# Fitting an antibody Fv to a putative pterin-4-alpha-carbinolamine dehydratase

On this putative pterin-4-alpha-carbinolamine dehydratase, the antibody covers one face of a long helix, the edge of a neighbouring strand and the C-terminal end. The surface mixes hydrophobic side chains with lysines and an arginine. All structures and binding changes here come from computation, with nothing measured in the lab.

Target sequence: MTDLSQKHCVPCEGGDPPLTEEEEDGLIKKVNGWFLLRDGEHKIRKVFKLKSFKEAMRLVNSIATIAEKEGHHPDIYIFYNKVQIELFTHAVGGLSENDFIMASKIDLI

Starting Fv: VH: QVQLQQSGAELVRPGASVTLSCKASGYDFTDLNIHWVKQTPVHGLEWIGTIFPADGFDAYNQKFKGKAILTAGKSSSTAYMELRSLTSEDSAVYYCTGNYLATFYWGQGTLVTVSA VL: DVVMTQTPLSLPVSLGDQASISCRSSQSLDDEYTLNFLHWYLQKPGQSPNLLIYKISNRASGVPDRFSGSGSGTDFTLKISRVEAEDLGVYFCSQSSIDSLTFGGGTKLEIK

Folding the sequences together gives this model.
Amino acid sequence: MTDLSQKHCVPCEGGDPPLTEEEEDGLIKKVNGWFLLRDGEHKIRKVFKLKSFKEAMRLVNSIATIAEKEGHHPDIYIFYNKVQIELFTHAVGGLSENDFIMASKIDLI
Amino acid sequence: QVQLQQSGAELVRPGASVTLSCKASGYDFTDLNIHWVKQTPVHGLEWIGTIFPADGFDAYNQKFKGKAILTAGKSSSTAYMELRSLTSEDSAVYYCTGNYLATFYWGQGTLVTVSA
Amino acid sequence: DVVMTQTPLSLPVSLGDQASISCRSSQSLDDEYTLNFLHWYLQKPGQSPNLLIYKISNRASGVPDRFSGSGSGTDFTLKISRVEAEDLGVYFCSQSSIDSLTFGGGTKLEIK
């Protein structure tokens, strides 16, 4: 079983197909606490609750470092001490392996 | 590849200050979280604090607030720790350790001896 | 702050024995929202500490499969299924969060 956190994101081209639902179902098992949403363009979501706003911002900055290094950026929502992360790949109109690679790395912060 | 090279041993007098350095090579310094750890034979490993060079955020063990000051020079890829108002209790080996995700790199340690 | 308590402080073994080291945290590490993680390190004589296990049970790169970690809540265990000479040294458990890092007192694994 390949550890997604050791992979690196690769650029996706417009027109590439998104992952199939079978592929999504396989990959979601390799990340922890991410919710798979299928009521539109497919995405994965995780909500983090921290002890303080300071810790929430530390988490956000750690995610930003990973996103810049990988060239793949989540949507980040900050609600005081809660951080909601959503991952999808606009270029394919849904989920790509990159979204799960990012999720697996975020799980290691 | 990735190396954290720490500055050399220090022999200092009580009441003085000393600054230890930790230079990263073989990796992007701004990707690393840099932790400083004190080791004594009696107490083992004690976390002093962490600096995040990408944004300059720091966090300290409350025990070491006022004793240690952490800084980083991005252009030199070097983390620094100033130890202030030294006493014999500050004699220890001090490590820097840097991590990206679950991968940790350790410096070789710096011996600080505080002697009257 | 989270306090980590290790037992035993010293663990004499014969080569080939199974070894088990316990670590207890002062607070539960099960809260999935707070990003509190449990790690294990080995410091061999004359060397810096090296990561063995991260996030309770994941072996770091290059760590043999005779090392395993387990636990939940406040109670965590490192096991070595067959001790080899290269495994001797001091083992530390550690807790990390987004802005803190703490260590247990260490367990010296040594030949009896």

Numbering is sequential along each chain. Antibody residues are marked VH or VL, and unmarked residues belong to the target. Each round mutates the current lead, initially the starting Fv.

## CDR-H1, CDR-H2 and CDR-L1

Round 1 combines VH T30Y and VH D31N. The threonine grazes T65, while the aspartate rests on T65 and forms a salt bridge with K69. Here's what the pair does to this binder: it lowers predicted affinity. The tyrosine adds no real contact, and the asparagine keeps only T65. Losing the negative charge opposite K69 is a likely cause.

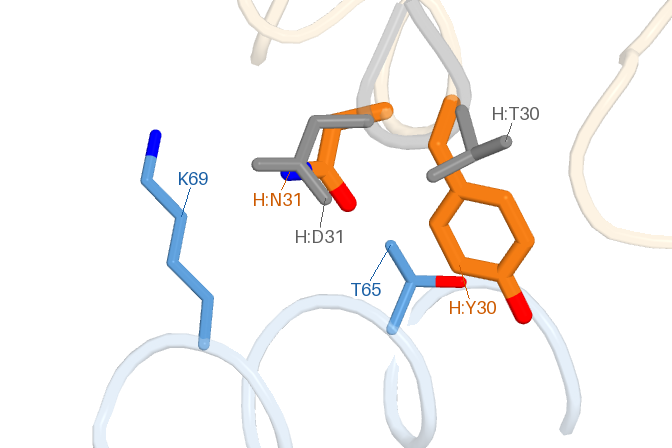
VH T30Y and VH D31N near T65 and K69, with old side chains gray, new ones orange and target residues blue. Throughout, dashed lines are the polar contacts of just the one model drawn; only those that persist from model to model count as bonds in the text.

Round 2 tries VL L35P and VL F37H. The leucine sits against F48 and L59, and the phenylalanine only brushes D107 and I109. With these mutations, predicted affinity rises, and both are carried forward. The proline contacts F48 and L50, while the histidine hydrogen-bonds to the I109 backbone. A polar ring may suit this chain end, and proline may stiffen the loop.

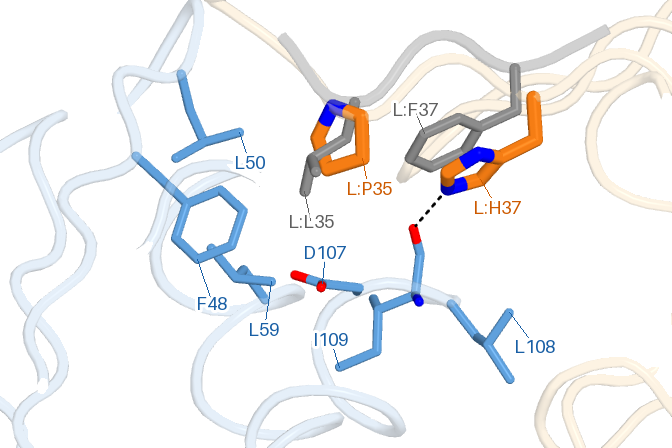
VL L35P and VL F37H with F48, L50, L59 and D107 to I109.

Round 3 makes VH D55N and VH F57L. The aspartate pairs with R58 and hydrogen-bonds to N61, and the phenylalanine lies against R58. Once both are introduced, the Fv is modelled as a weaker binder, and the lead stands. The leucine still meets R58, but the asparagine merely rests on N61. The missing salt bridge, the missing ring or both could be responsible.

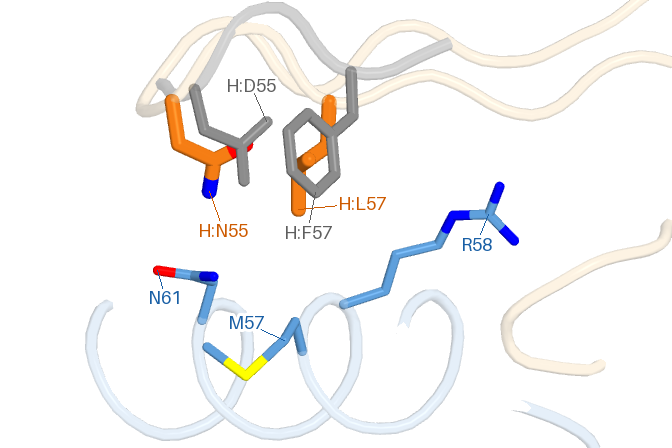
VH D55N and VH F57L beside M57, R58 and N61.

Round 4 pairs VL P35Y with VL H37F, replacing the proline against F48 and L50 and the histidine bonded to I109. What this variant does to predicted binding is reduce it. The tyrosine reaches F48, L59 and I109 and bonds to the I106 backbone, but the phenylalanine cannot hydrogen-bond. The tyrosine's wider reach apparently fails to make up for what is removed.

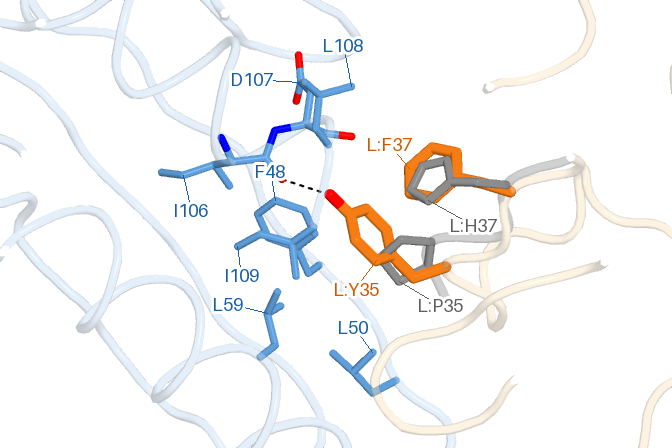
VL P35Y and VL H37F among F48, L50, L59 and I106 to I109.

Round 5 introduces VH N33Q and VL Y33N. The VH asparagine hardly reaches R58, and the VL tyrosine leans on K49. For binding to the target, the pair is predicted to be beneficial, and it joins the lead. The glutamine makes no lasting contact. VL N33 hydrogen-bonds to the V47 backbone and has a backbone-to-backbone bond with K49. A small amide plausibly suits this strand edge, though the two mutations are not separated.

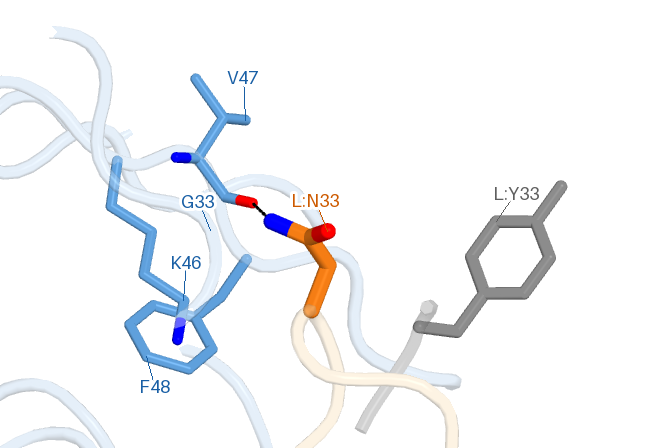
VL Y33N near G33, K46, V47 and F48, with the old binder laid onto the new pose.

## CDR-H3 and the light-chain loops

Round 6 tests VH Y27L and VH Y100R. The first tyrosine hydrogen-bonds to K69, and the second covers I66 and K69. Here's what the mutations do: they leave predicted affinity about the same, so the lead is unchanged. Neither new residue holds a steady contact, which suggests that these tyrosines contribute little.

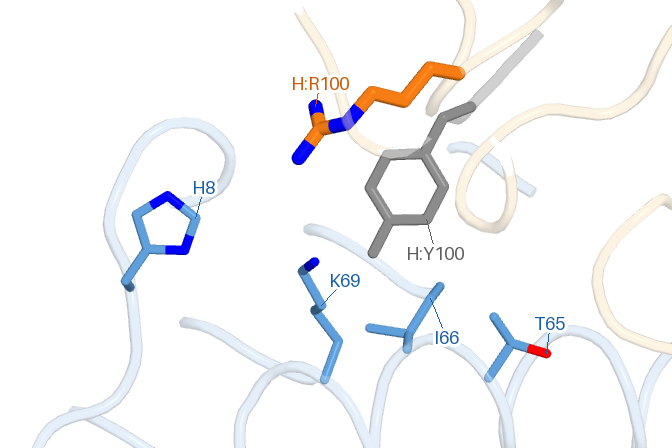
VH Y100R with H8, T65, I66 and K69.

Round 7 makes VL E32T and VL I98N. The glutamate touches N32 and G33 and bonds to the G33 backbone, while the isoleucine lies across E55, R58 and L59. With this pair, computed affinity falls. The threonine loses the G33 bond, and the asparagine leaves E55 and L59 for I109 and a bond to S62. That bond may be a poor exchange for hydrophobic contact.

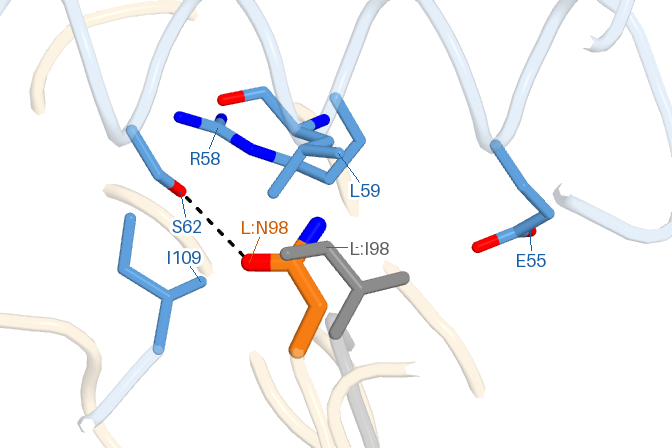
VL I98N among E55, R58, L59, S62 and I109.

Round 8 combines VH L101F and VL N33T. The leucine nestles among I66, K105 and L108, and the asparagine bonds to V47 and K49. Once these are introduced, the Fv becomes a much weaker binder in the prediction. The phenylalanine loses K105, and the threonine loses the V47 bond. A rigid ring may fit the leucine's niche poorly, and threonine may be too short to reach V47.

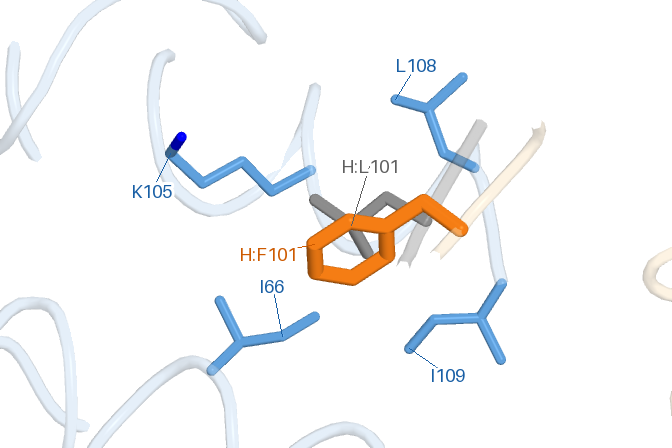
VH L101F with I66, K105, L108 and I109.

Round 9 tries VH Y100D and VL N33Y, replacing the ring on I66 and K69 and, again, the amide bonded to V47. What this variant does to modelled binding is reduce it sharply. The aspartate finds no stable partner, even with K69 nearby, and the tyrosine touches V47 without bonding to it. Since round 6 tolerates losing the VH Y100 contacts, the new charge or the VL change seems the likelier cause.

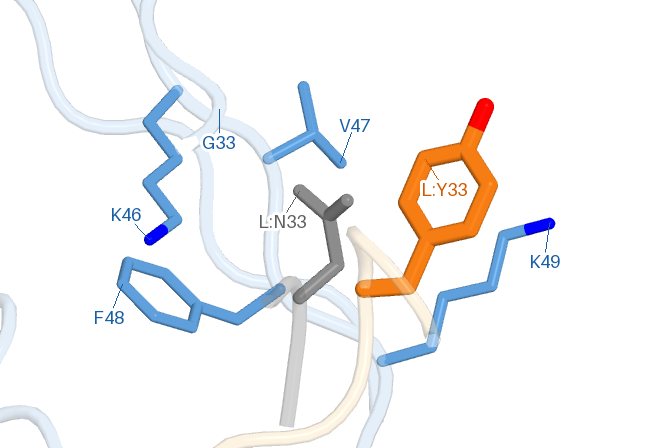
VL N33Y beside G33 and K46 to K49.

Round 10 introduces VH Y100F and VH A102L. The tyrosine contacts I66 and K69, and the alanine touches L108. For predicted binding, the pair is beneficial, and both are kept. The phenylalanine retains K69, and the leucine stays on L108. Neither gains a partner, so better burial of L108 by the larger side chain is only a possible explanation.

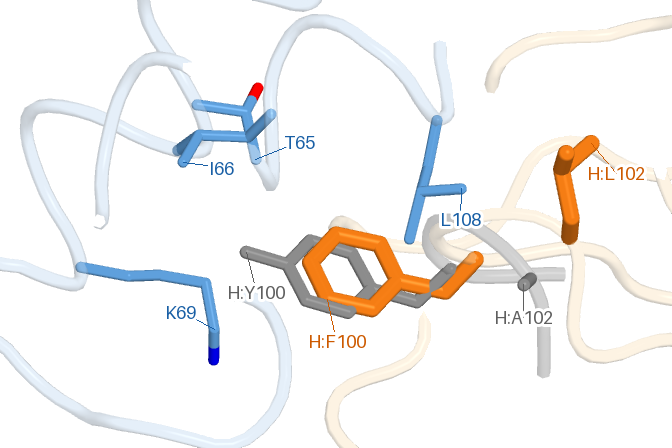
VH Y100F and VH A102L with T65, I66, K69 and L108.

## The long helix and the target's C terminus

Round 11 pairs VH F57T with VL N33M. The phenylalanine lies on K54 and R58, and the asparagine holds V47 and K49. Here's what the pair does: it lowers expected affinity. The threonine bonds to R58 but leaves K54, and the methionine keeps only the backbone link to K49. Both the aromatic cover and the V47 bond may be missed.

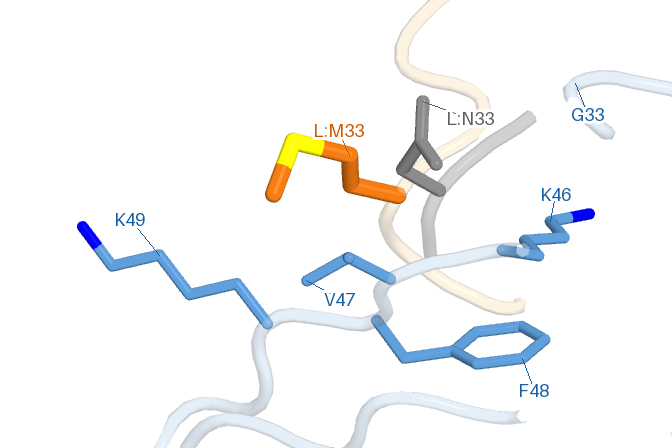
VL N33M beside G33 and K46 to K49.

Round 12 tests VL H37L and VL I98V. The histidine bonds to I109, and the isoleucine spans E55, R58 and L59. With these mutations, predicted affinity falls steeply. The valine keeps all three partners, but the leucine only skims the C terminus, and VL E32 loses hold of N32 and G33. The lost histidine bond is a plausible contributor, as in round 4.

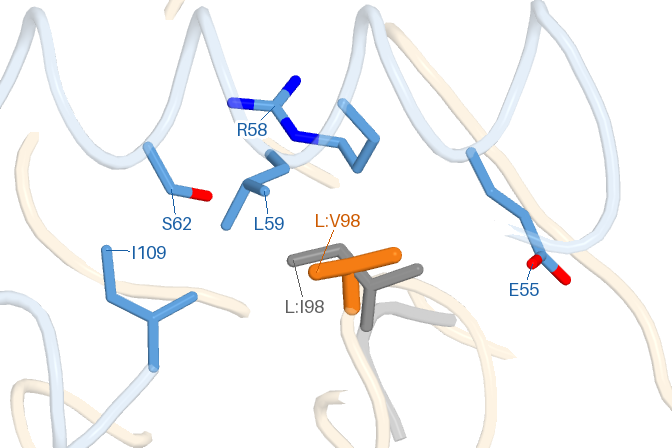
VL I98V among E55, R58, L59, S62 and I109.

Round 13 makes VH D55G and VH L102R, replacing the salt bridge to R58 and the leucine on L108. Once they are introduced, the Fv is predicted to be a far weaker binder. The glycine scarcely meets N61. The arginine leaves L108 to form a salt bridge with D3, bond to S5 and touch Q6. These N-terminal contacts seem unable to replace the ones surrendered.

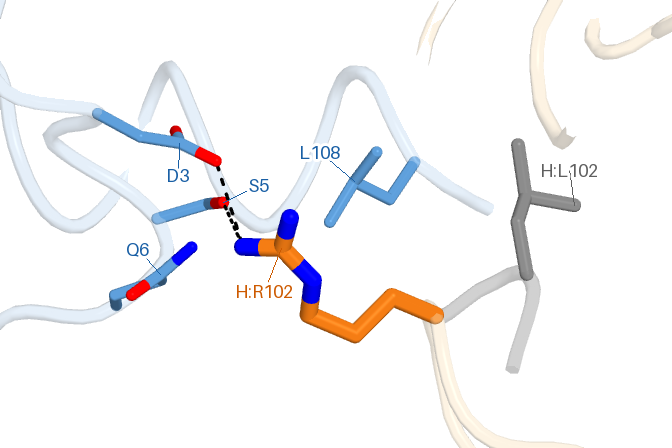
VH L102R with D3, S5, Q6 and L108.

Round 14 tries VL H37Y and the framework mutation VL Y54I. The histidine bonds to I109, and the tyrosine grazes L108. What this variant does to computed binding is reduce it. VL Y37 bonds to the backbones of both D107 and I109, but the isoleucine has no steady contact and VL K55 loses its D107 bond. Hydrogen bonding at VL 37 is evidently no guarantee, as ring size or the framework change may also matter.

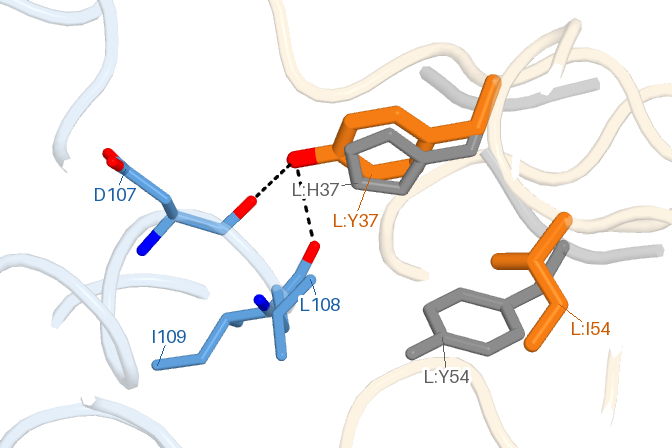
VL H37Y and VL Y54I near D107, L108 and I109.

Round 15 combines VH F52T and VH F57Y. Both phenylalanines lie on R58, and the second also covers K54. For predicted binding, the pair is roughly neutral, and the lead stays. The threonine nearly loses R58, while the tyrosine keeps both partners. One ring here may be enough.

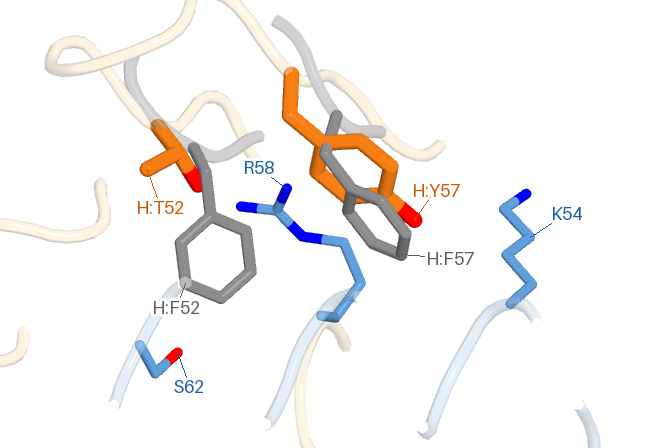
VH F52T and VH F57Y with K54, R58 and S62.

## The interface as a whole

The best design is the round 10 lead, carrying VH N33Q, VH Y100F, VH A102L, VL Y33N, VL L35P and VL F37H. It is predicted to bind far better than the starting Fv, with a confidently modelled interface.

Final Fv: VH: QVQLQQSGAELVRPGASVTLSCKASGYDFTDLQIHWVKQTPVHGLEWIGTIFPADGFDAYNQKFKGKAILTAGKSSSTAYMELRSLTSEDSAVYYCTGNFLLTFYWGQGTLVTVSA VL: DVVMTQTPLSLPVSLGDQASISCRSSQSLDDENTPNHLHWYLQKPGQSPNLLIYKISNRASGVPDRFSGSGSGTDFTLKISRVEAEDLGVYFCSQSSIDSLTFGGGTKLEIK

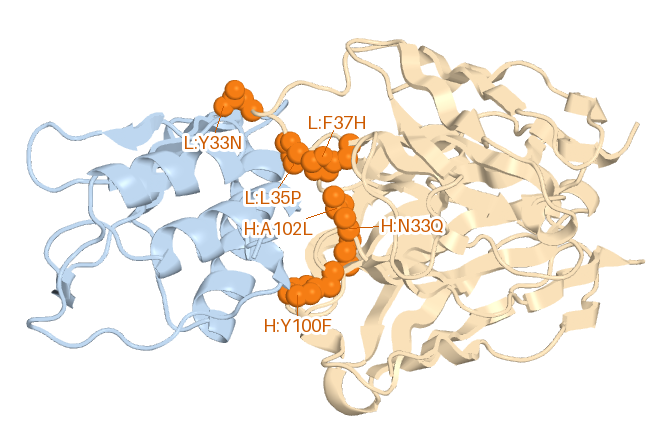
The final complex, with the target pale blue, the binder pale orange and side chains that differ from the start as orange spheres.

Every mutation is tested in a pair, so preferences at single positions are inferences. Along the long helix, the predictions favor acidic residues at VH 31 and VH 55 opposite K69 and R58, an aromatic ring at VH 57, and isoleucine at VL 98. Around I66 and L108 they favor leucines at VH 101 and VH 102, next to phenylalanine at VH 100. Exposed target backbone seems best met by asparagine at VL 33, histidine at VL 37 and glutamate at VL 32, with proline at VL 35 against L50.

The predictions argue against neutralizing the two aspartates, replacing the VL 33 amide or VL 37 histidine, and putting a ring at VH 101, aspartate at VH 100 or arginine at VH 102. New hydrogen bonds and salt bridges also appear in variants predicted to be weaker, so weigh each added contact against what it displaces.